# Designing a minibinder for a plant [Protein-PII] uridylyltransferase

How does a small protein cover a surface that mixes greasy side chains, exposed backbone and charges of both signs? Burying the greasy parts is favorable, but any polar group that loses its water needs a new partner. That is the problem at this site on a [Protein-PII] uridylyltransferase from flowering plants (Mesangiospermae). All structures and binding outcomes here are computed predictions, not measurements.

The target, possibly a single domain of the protein: MELLLEEEVGESSSPPRPYGFPSPHDIRNDIYYKLMEDGNEDAVSNPDFKRQLDAHFNRLPYSYLLDVNVDKAEDVVLHQKILAKARDPGKRPVFHCRFMQLEDLNLEVKGNAEDSEDKRLLTEASSTRQNFVQNPVHEIIFSTVDRPKLLSQLSALLSDVGLNIREAHVFSTIDGYSLDVFVVDGWPDEGTDGLDKVLEQAIVRSEVLVDYIFFSCCIL

The starting binder, 91 residues long: MDYEELEEALEEAEEEDDDLEVDINSPSHHIVFNYPDSDRYYVLVYNPRYGEYVLFGRNGAQEVEAEDEDGEDLTAEEILDQIWEIIEADQ

Folding the sequences together gives this model.
Amino acid sequence: MELLLEEEVGESSSPPRPYGFPSPHDIRNDIYYKLMEDGNEDAVSNPDFKRQLDAHFNRLPYSYLLDVNVDKAEDVVLHQKILAKARDPGKRPVFHCRFMQLEDLNLEVKGNAEDSEDKRLLTEASSTRQNFVQNPVHEIIFSTVDRPKLLSQLSALLSDVGLNIREAHVFSTIDGYSLDVFVVDGWPDEGTDGLDKVLEQAIVRSEVLVDYIFFSCCIL
Amino acid sequence: MDYEELEEALEEAEEEDDDLEVDINSPSHHIVFNYPDSDRYYVLVYNPRYGEYVLFGRNGAQEVEAEDEDGEDLTAEEILDQIWEIIEADQ
């Protein structure tokens, strides 16, 4: 616990810039400008996009902002859409699956393998890339009404499908929804059409995920 | 039980077990237990809204109890003992 986190009072010789320059605490603006620079259709076509993006971040915990950062700017737009669908009782639980490319995976998460002149390390790095190609990795995002035991219920659903969880990032919104991001392996194909069907069937079979919400809200 | 106490206990366990490498992601409240010599890993996820733990491994997902039968919080050691039993049963 070090109160010397501030560099020095008065060390900056220029005034703060109110436009265009990110501060260490302004990840939200970095995400917005990244989306605009990349020409994201939702960002460029909607004059209210910045306000909607800020509202998205305001309903989620600070840990969400740290987790996505600017590198996952497109994922933030996807999360907005998933959370919007989750407001409809007839669509809950909402899920989204995607295949993760090697470039999307952080190989350093699996270990701090360094390319060196050591032949053993080079062999390990090559074997790691082969394993990812032979064992496809997918991201599965869920959103529904947040409640006790939801994490356990979603985890049991993924295990019943035969998936192995590599990462889980779980967030609760202030207005009562969950956003749960799982990174999994165990599905044999890069394509997600079959995975989507298996998950849909598993959700229907799961009385805990379906019964109360569908029973009370399906007719509407 | 304070989730930070669990993180501190795991740092000590890592020092005592040469086969275990622990990777703690504090913002996301998930912890990876790596056993690189046996090519195994386990992921513990904590939901702070409800004080709930789930451990993921090769045999699927298992709840880790955070409270006793009377609703009293378990200690970090009691939570870890459950985790160690699950990991050892997977061998």

Each round makes one or more swaps in the incumbent, the best design so far, and is judged against it.

## The rim of the site and the outlying helix

What does Y50L/R58Y, a pair of swaps in the binder's loops, do?

Predicted affinity falls sharply, and the starting design stays. Binder Y50 originally lies against target D146, R147 and P148 and hydrogen bonds to the R147 backbone, while binder R58 only grazes target N164. The variant cannot be placed reliably on the target. Losing tyrosine's ring and hydroxyl is a plausible cause, but the two swaps cannot be separated.

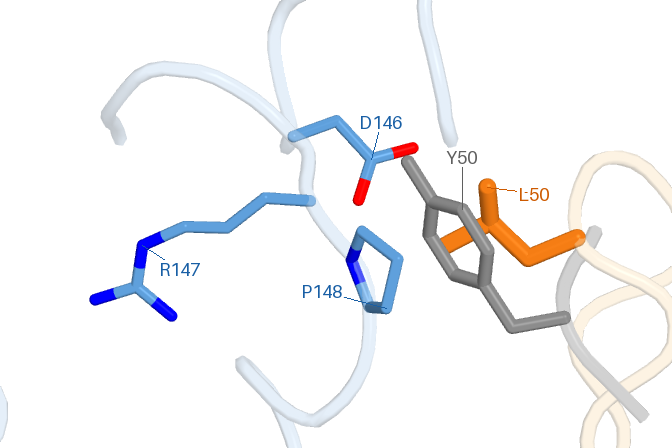
Y50L beside target D146, R147 and P148, with the old side chain gray, the new one orange and target residues blue. These views use one predicted model apiece and draw its polar contacts as dashes; some don't hold up in repeat predictions, and the text doesn't count them.

How does E63Y, on the binder's fifth strand, fare?

It is predicted to destabilize the complex greatly and is dropped. The glutamate forms a salt bridge with target K149 and both touches and hydrogen bonds to target S152. Tyrosine still contacts K149 and hydrogen bonds to it, but gives up the charge pairing and S152. That probably outweighs a new contact between binder F56 and target L151.

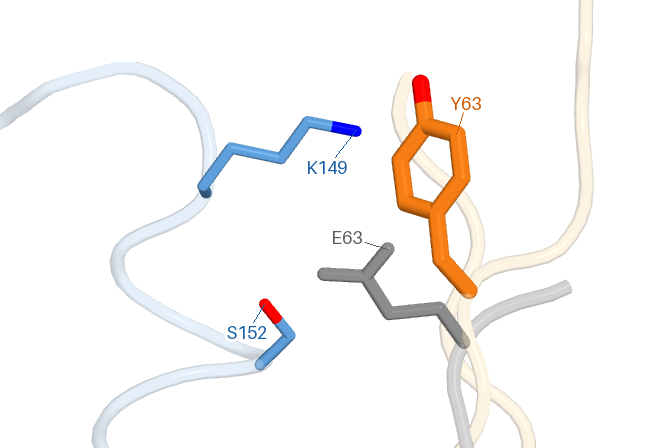
E63Y with target K149 and S152.

Does E85D, in the binder's second helix, make a difference?

Predicted binding is essentially unchanged, so the swap is not kept. Neither acid makes lasting contact with the target, and the charge is conserved. Binder H30 settles against target H169, with no evident benefit.

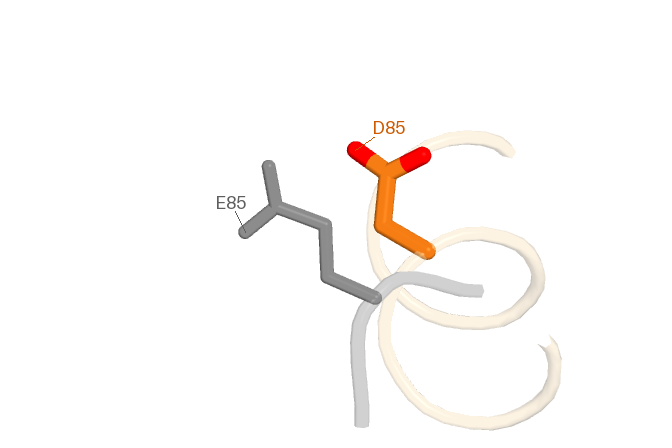
E85D, with no target residue near enough to be drawn.

## The binder's sheet and an adjoining loop

What comes of D2V/H30Q, in the binder's first helix and second strand?

Predicted binding is improved, and this design becomes the incumbent. Where H30 only brushes target A168 and H169, Q30 rests against target E167 and hydrogen bonds to the A168 backbone. A flexible amide is well suited to reaching a strand's exposed backbone. Binder position 2 stays off the target in both forms, making Q30 the likelier contributor, though this round does not isolate it.

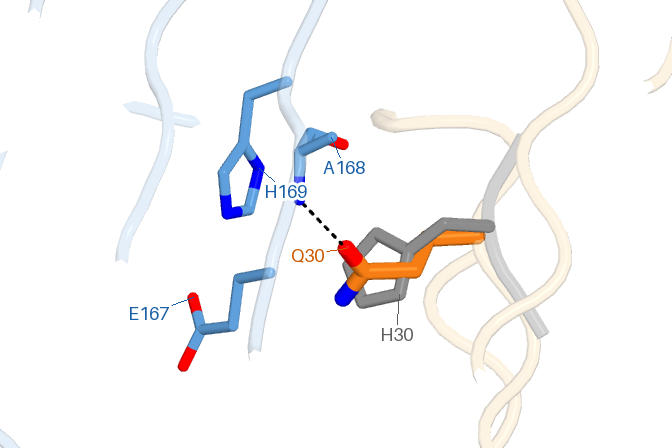
H30Q with target E167, A168 and H169.

What happens with S28Y in the neighboring binder loop?

Predicted affinity falls, so serine stays. S28 touches target H169 and hydrogen bonds to it and to target D67. Tyrosine instead leans on target L66 and D67 and bonds to their backbone, while binder Q30 loses its contact with target E167. The longer side chain seems to carry its hydroxyl beyond the spot that serine fills.

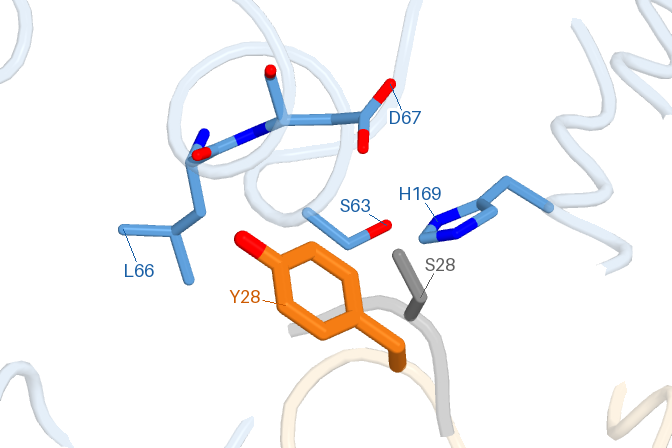
S28Y with target S63, L66, D67 and H169.

How does V45L/A61V, which enlarges side chains on the binder's third and fifth strands, compare?

Predicted binding is about the same, and the pair is set aside. Like valine, L45 sits against target L151 and A168. A61 hardly reaches target S155 and S159, whereas V61 presses on S155 and A156. Meanwhile binder F56 loses touch with target A168, so gains and losses may cancel.

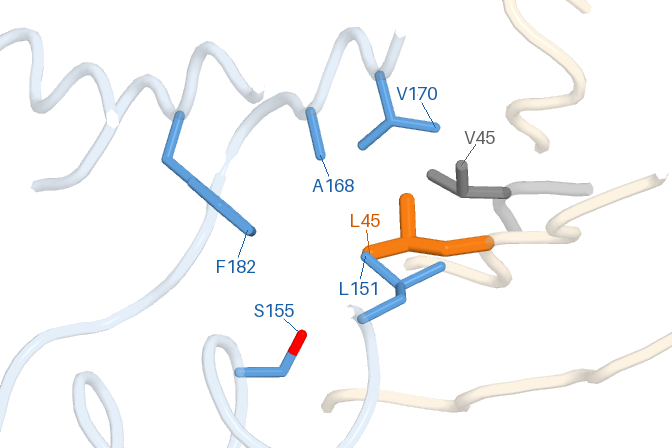
V45L with target L151, S155, A168, V170 and F182.

What is the effect of N25P/I31T, on the binder's first and second strands?

Predicted binding is reduced, and the incumbent stands. N25 skims target D67 and H169, P25 makes no lasting contact, and binder position 31 makes none either way. Binder S28 loses its hydrogen bond to D67, although binder A61 gains contact with target S155. Proline removes a backbone hydrogen bond donor and threonine is less hydrophobic than isoleucine, so either might unsettle the strands around the S28 loop.

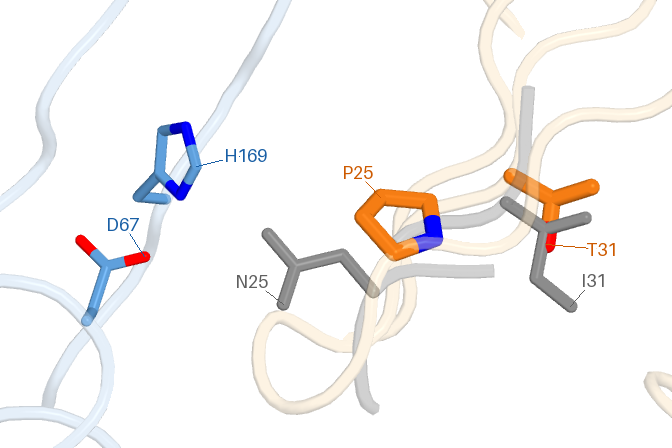
N25P/I31T with target D67 and H169.

What about F33R, farther along the binder's second strand?

The swap is predicted to destabilize the complex and is discarded. Neither side chain holds a contact with the target, so contacts do not explain the result. Phenylalanine may support the binder's own fold in a way that charged arginine cannot.

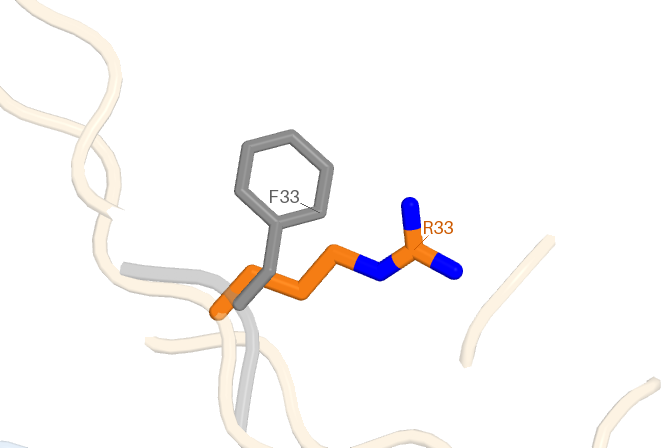
F33R, with the old binder laid onto the new pose and no target residue near enough to be drawn.

What does the binder swap A61V do on its own?

Predicted affinity rises, and V61 joins V2 and Q30 in the incumbent. Alanine's glancing approach to target S155 and S159 becomes steady contact with S155. Valine suits a strand, and its extra methyl groups probably fill a small gap against the target helix. By comparison, V45L appears to cancel this benefit in the earlier pair.

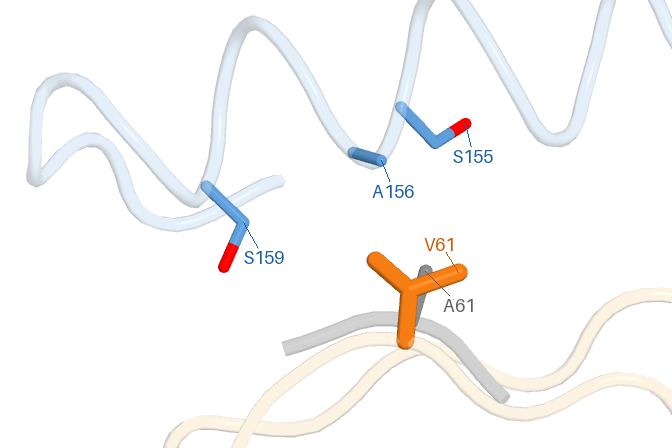
A61V with target S155, A156 and S159.

With V61 in place, how does the binder take S28Y/V45L?

Predicted binding is reduced, and neither swap is kept. Y28 lies against target D67 and H169 and hydrogen bonds to D67, but lacks serine's bond to H169. L45 keeps target L151 and adds A168, while binder F56 loses target S155 and A168. Both designs with L45 thus cost F56 contact, which hints at crowding, though the blame here cannot be divided.

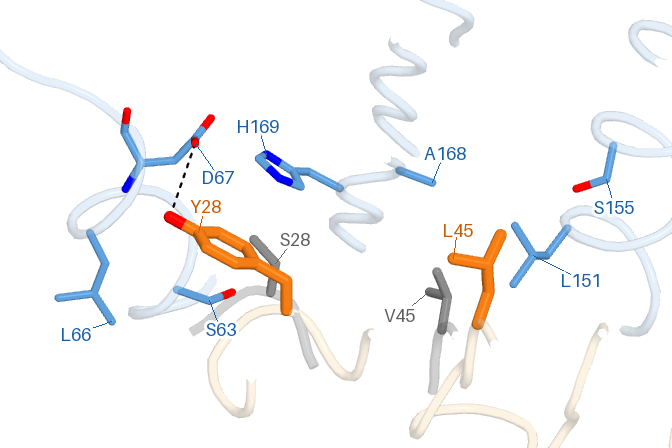
S28Y/V45L with target residues including D67, L151, A168 and H169.

What if Q30H restores the binder's original histidine?

Predicted affinity falls, so glutamine remains. Histidine still touches target E167, but the hydrogen bond to the target's A168 backbone disappears, and a new contact from binder V45 to A168 does not compensate. This round isolates position 30 and suggests that glutamine's advantage lies in that backbone bond.

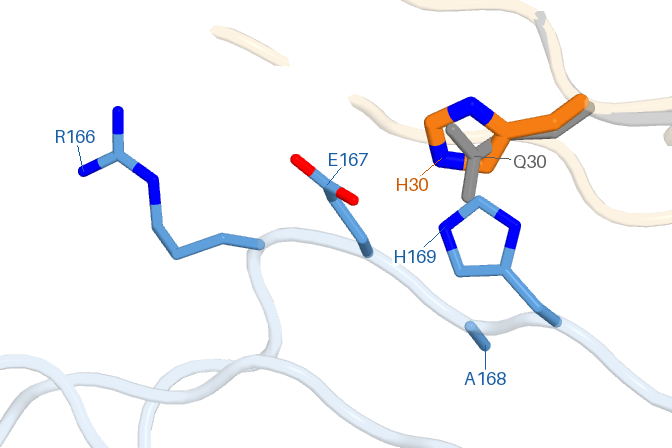
Q30H with target R166, E167, A168 and H169.

How does S28Y alone behave in the binder that carries V61?

It is again predicted to destabilize the complex and is dropped. Tyrosine spreads over target L66, D67 and H169 and bonds to the backbone of the first two, and binder Y41 gains a hydrogen bond to target R166. Yet every Y28 design lacks serine's link between the D67 and H169 side chains, which seems worth more than the added surface.

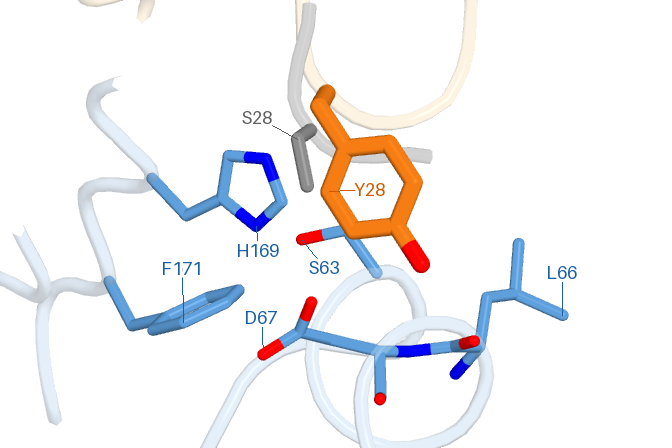
S28Y with target S63, L66, D67, H169 and F171.

What follows when the binder's first two strands carry N25P/F33R?

Predicted binding is greatly reduced, leaving the incumbent in place. N25's faint touch on target H169 goes, and binder position 33 stays off the target. Elsewhere, binder Y41 loses its hydrogen bond to the backbone of target I165, while binder V45 gains target A168. The damage may pass through the binder's fold, but this round cannot assign it to either swap.

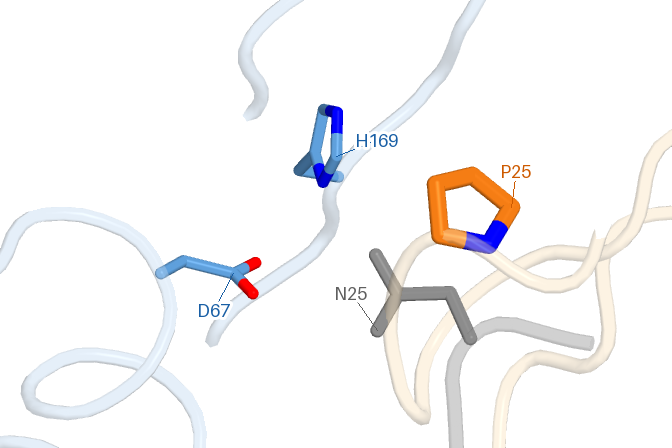
N25P with target D67 and H169.

## The hydrophobic center and its surroundings

Where does Y41W/E63D, on the binder's third and fifth strands, leave the design?

Predicted affinity holds roughly level, and the pair is not adopted. W41 keeps contact with target R166 and adds N164, but lacks tyrosine's bond to the I165 backbone. The shorter D63 still hydrogen bonds to target S152, but no longer nestles against it or forms the salt bridge with target K149. The larger ring may offset these losses, or each swap may matter little.

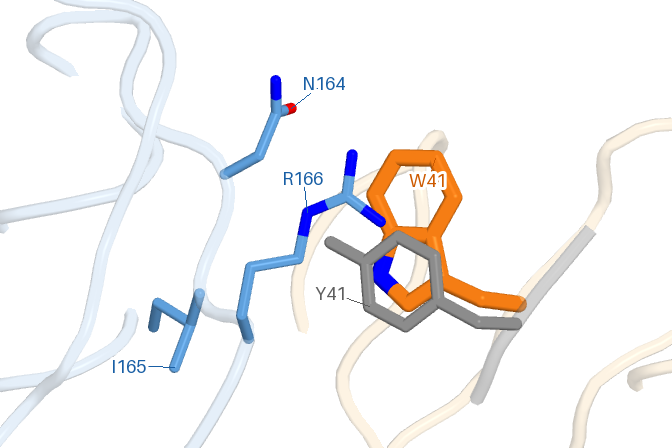
Y41W with target N164, I165 and R166.

How does the complex respond to V54E on the binder's fourth strand?

Predicted affinity falls steeply, and valine stays. Both side chains lie against target L151 and S152, but glutamate brings a charge next to the leucine, where shedding water is probably costly. Binder E63 also loses its hydrogen bond and contact with S152, perhaps because the two acids repel.

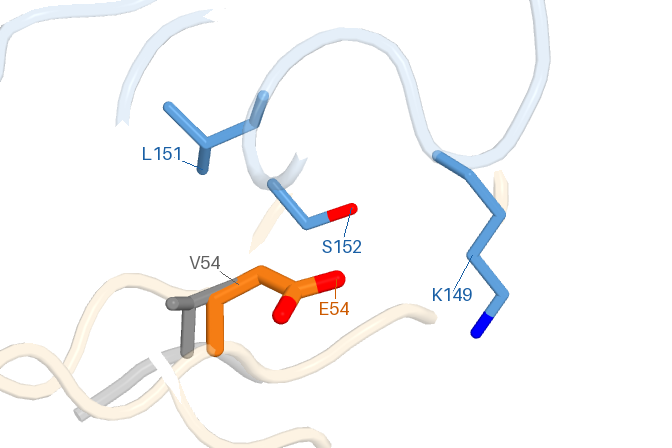
V54E with target K149, L151 and S152.

What does F33R do by itself in the binder that carries V61?

Predicted binding is greatly reduced, and the swap is rejected. Position 33 still has no lasting target contact, yet binder S28 loses its bond to target H169, and binder Q30 and F56 lose their respective bond and contact with target A168. New contacts from binder P27 to H169 and binder V45 to A168 suggest a shifted fit. F33R therefore needs no help from N25P to do large harm, possibly by disturbing the sheet.

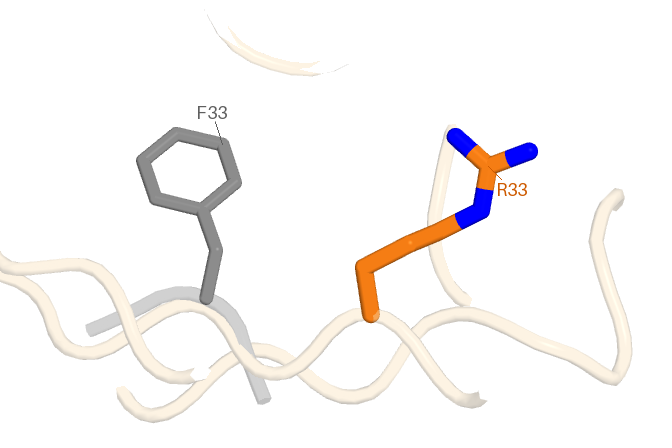
F33R, with the old binder overlaid on the new pose and no target residue close enough to show.

What results from E52D, which shortens an acid on the binder's fourth strand?

It is predicted to destabilize the complex severely and is not kept. E52 lies along target P148 and K149 and hydrogen bonds to the K149 backbone, whereas aspartate only grazes K149. Since the charge is the same, reach is the likely requirement.

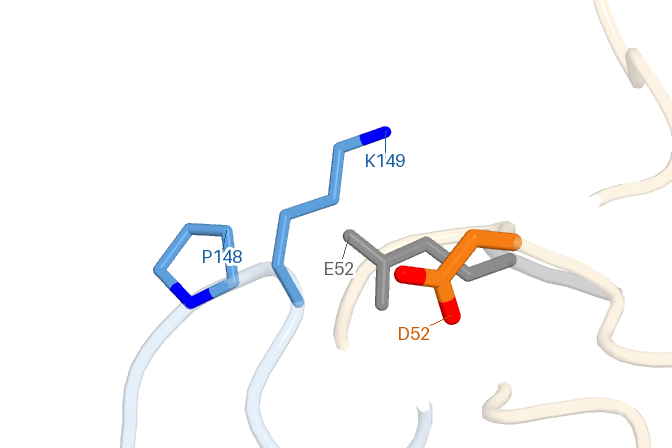
E52D with target P148 and K149.

## The interface as a whole

The best design is the starting binder with D2V/H30Q/A61V. Its predicted binding is much improved over the start, and its interface is modelled with confidence.

Its sequence: MVYEELEEALEEAEEEDDDLEVDINSPSHQIVFNYPDSDRYYVLVYNPRYGEYVLFGRNGVQEVEAEDEDGEDLTAEEILDQIWEIIEADQ

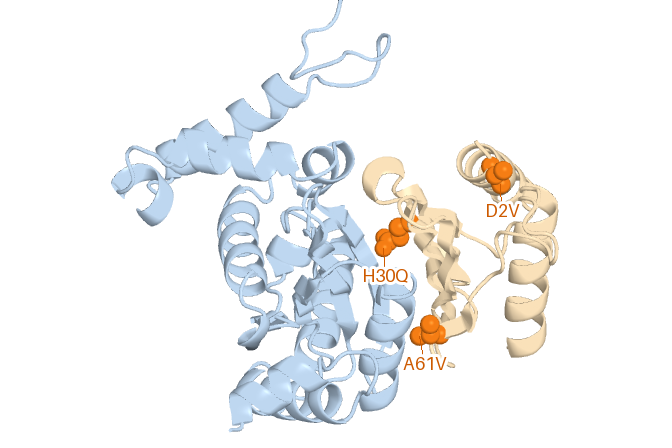
The final complex, with the target pale blue, the binder pale orange and side chains that differ from the start as orange spheres.

What does this target want from a binder?

The predictions favor a hydrophobic center of closely fitted side chains. Binder V45 and V54 cover target L151, binder F56 meets target S155, I165 and A168, and binder V61 adds contact with S155.

Around that center, they favor polar groups of matching length. Binder Q30 reaches the target backbone at A168, binder E52 reaches it at K149, and the small binder S28 links target D67 and H169. Binder E63 pairs with target K149 and S152, and binder Y41 lays a ring against target R166, although tryptophan at 41 and aspartate at 63 are tolerated together. Binder Y50 covers the target loop from D146 to P148 and looks worth keeping, though it is changed only as part of a pair.

The predictions disfavor a negative charge at binder position 54, a shorter acid at 52, histidine at 30, and tyrosine at 28 or 63. Leucine at 45 and proline at 25 are suspect, but neither is tested alone. They also favor keeping binder F33 over arginine, a reminder that a side chain can matter without touching the target.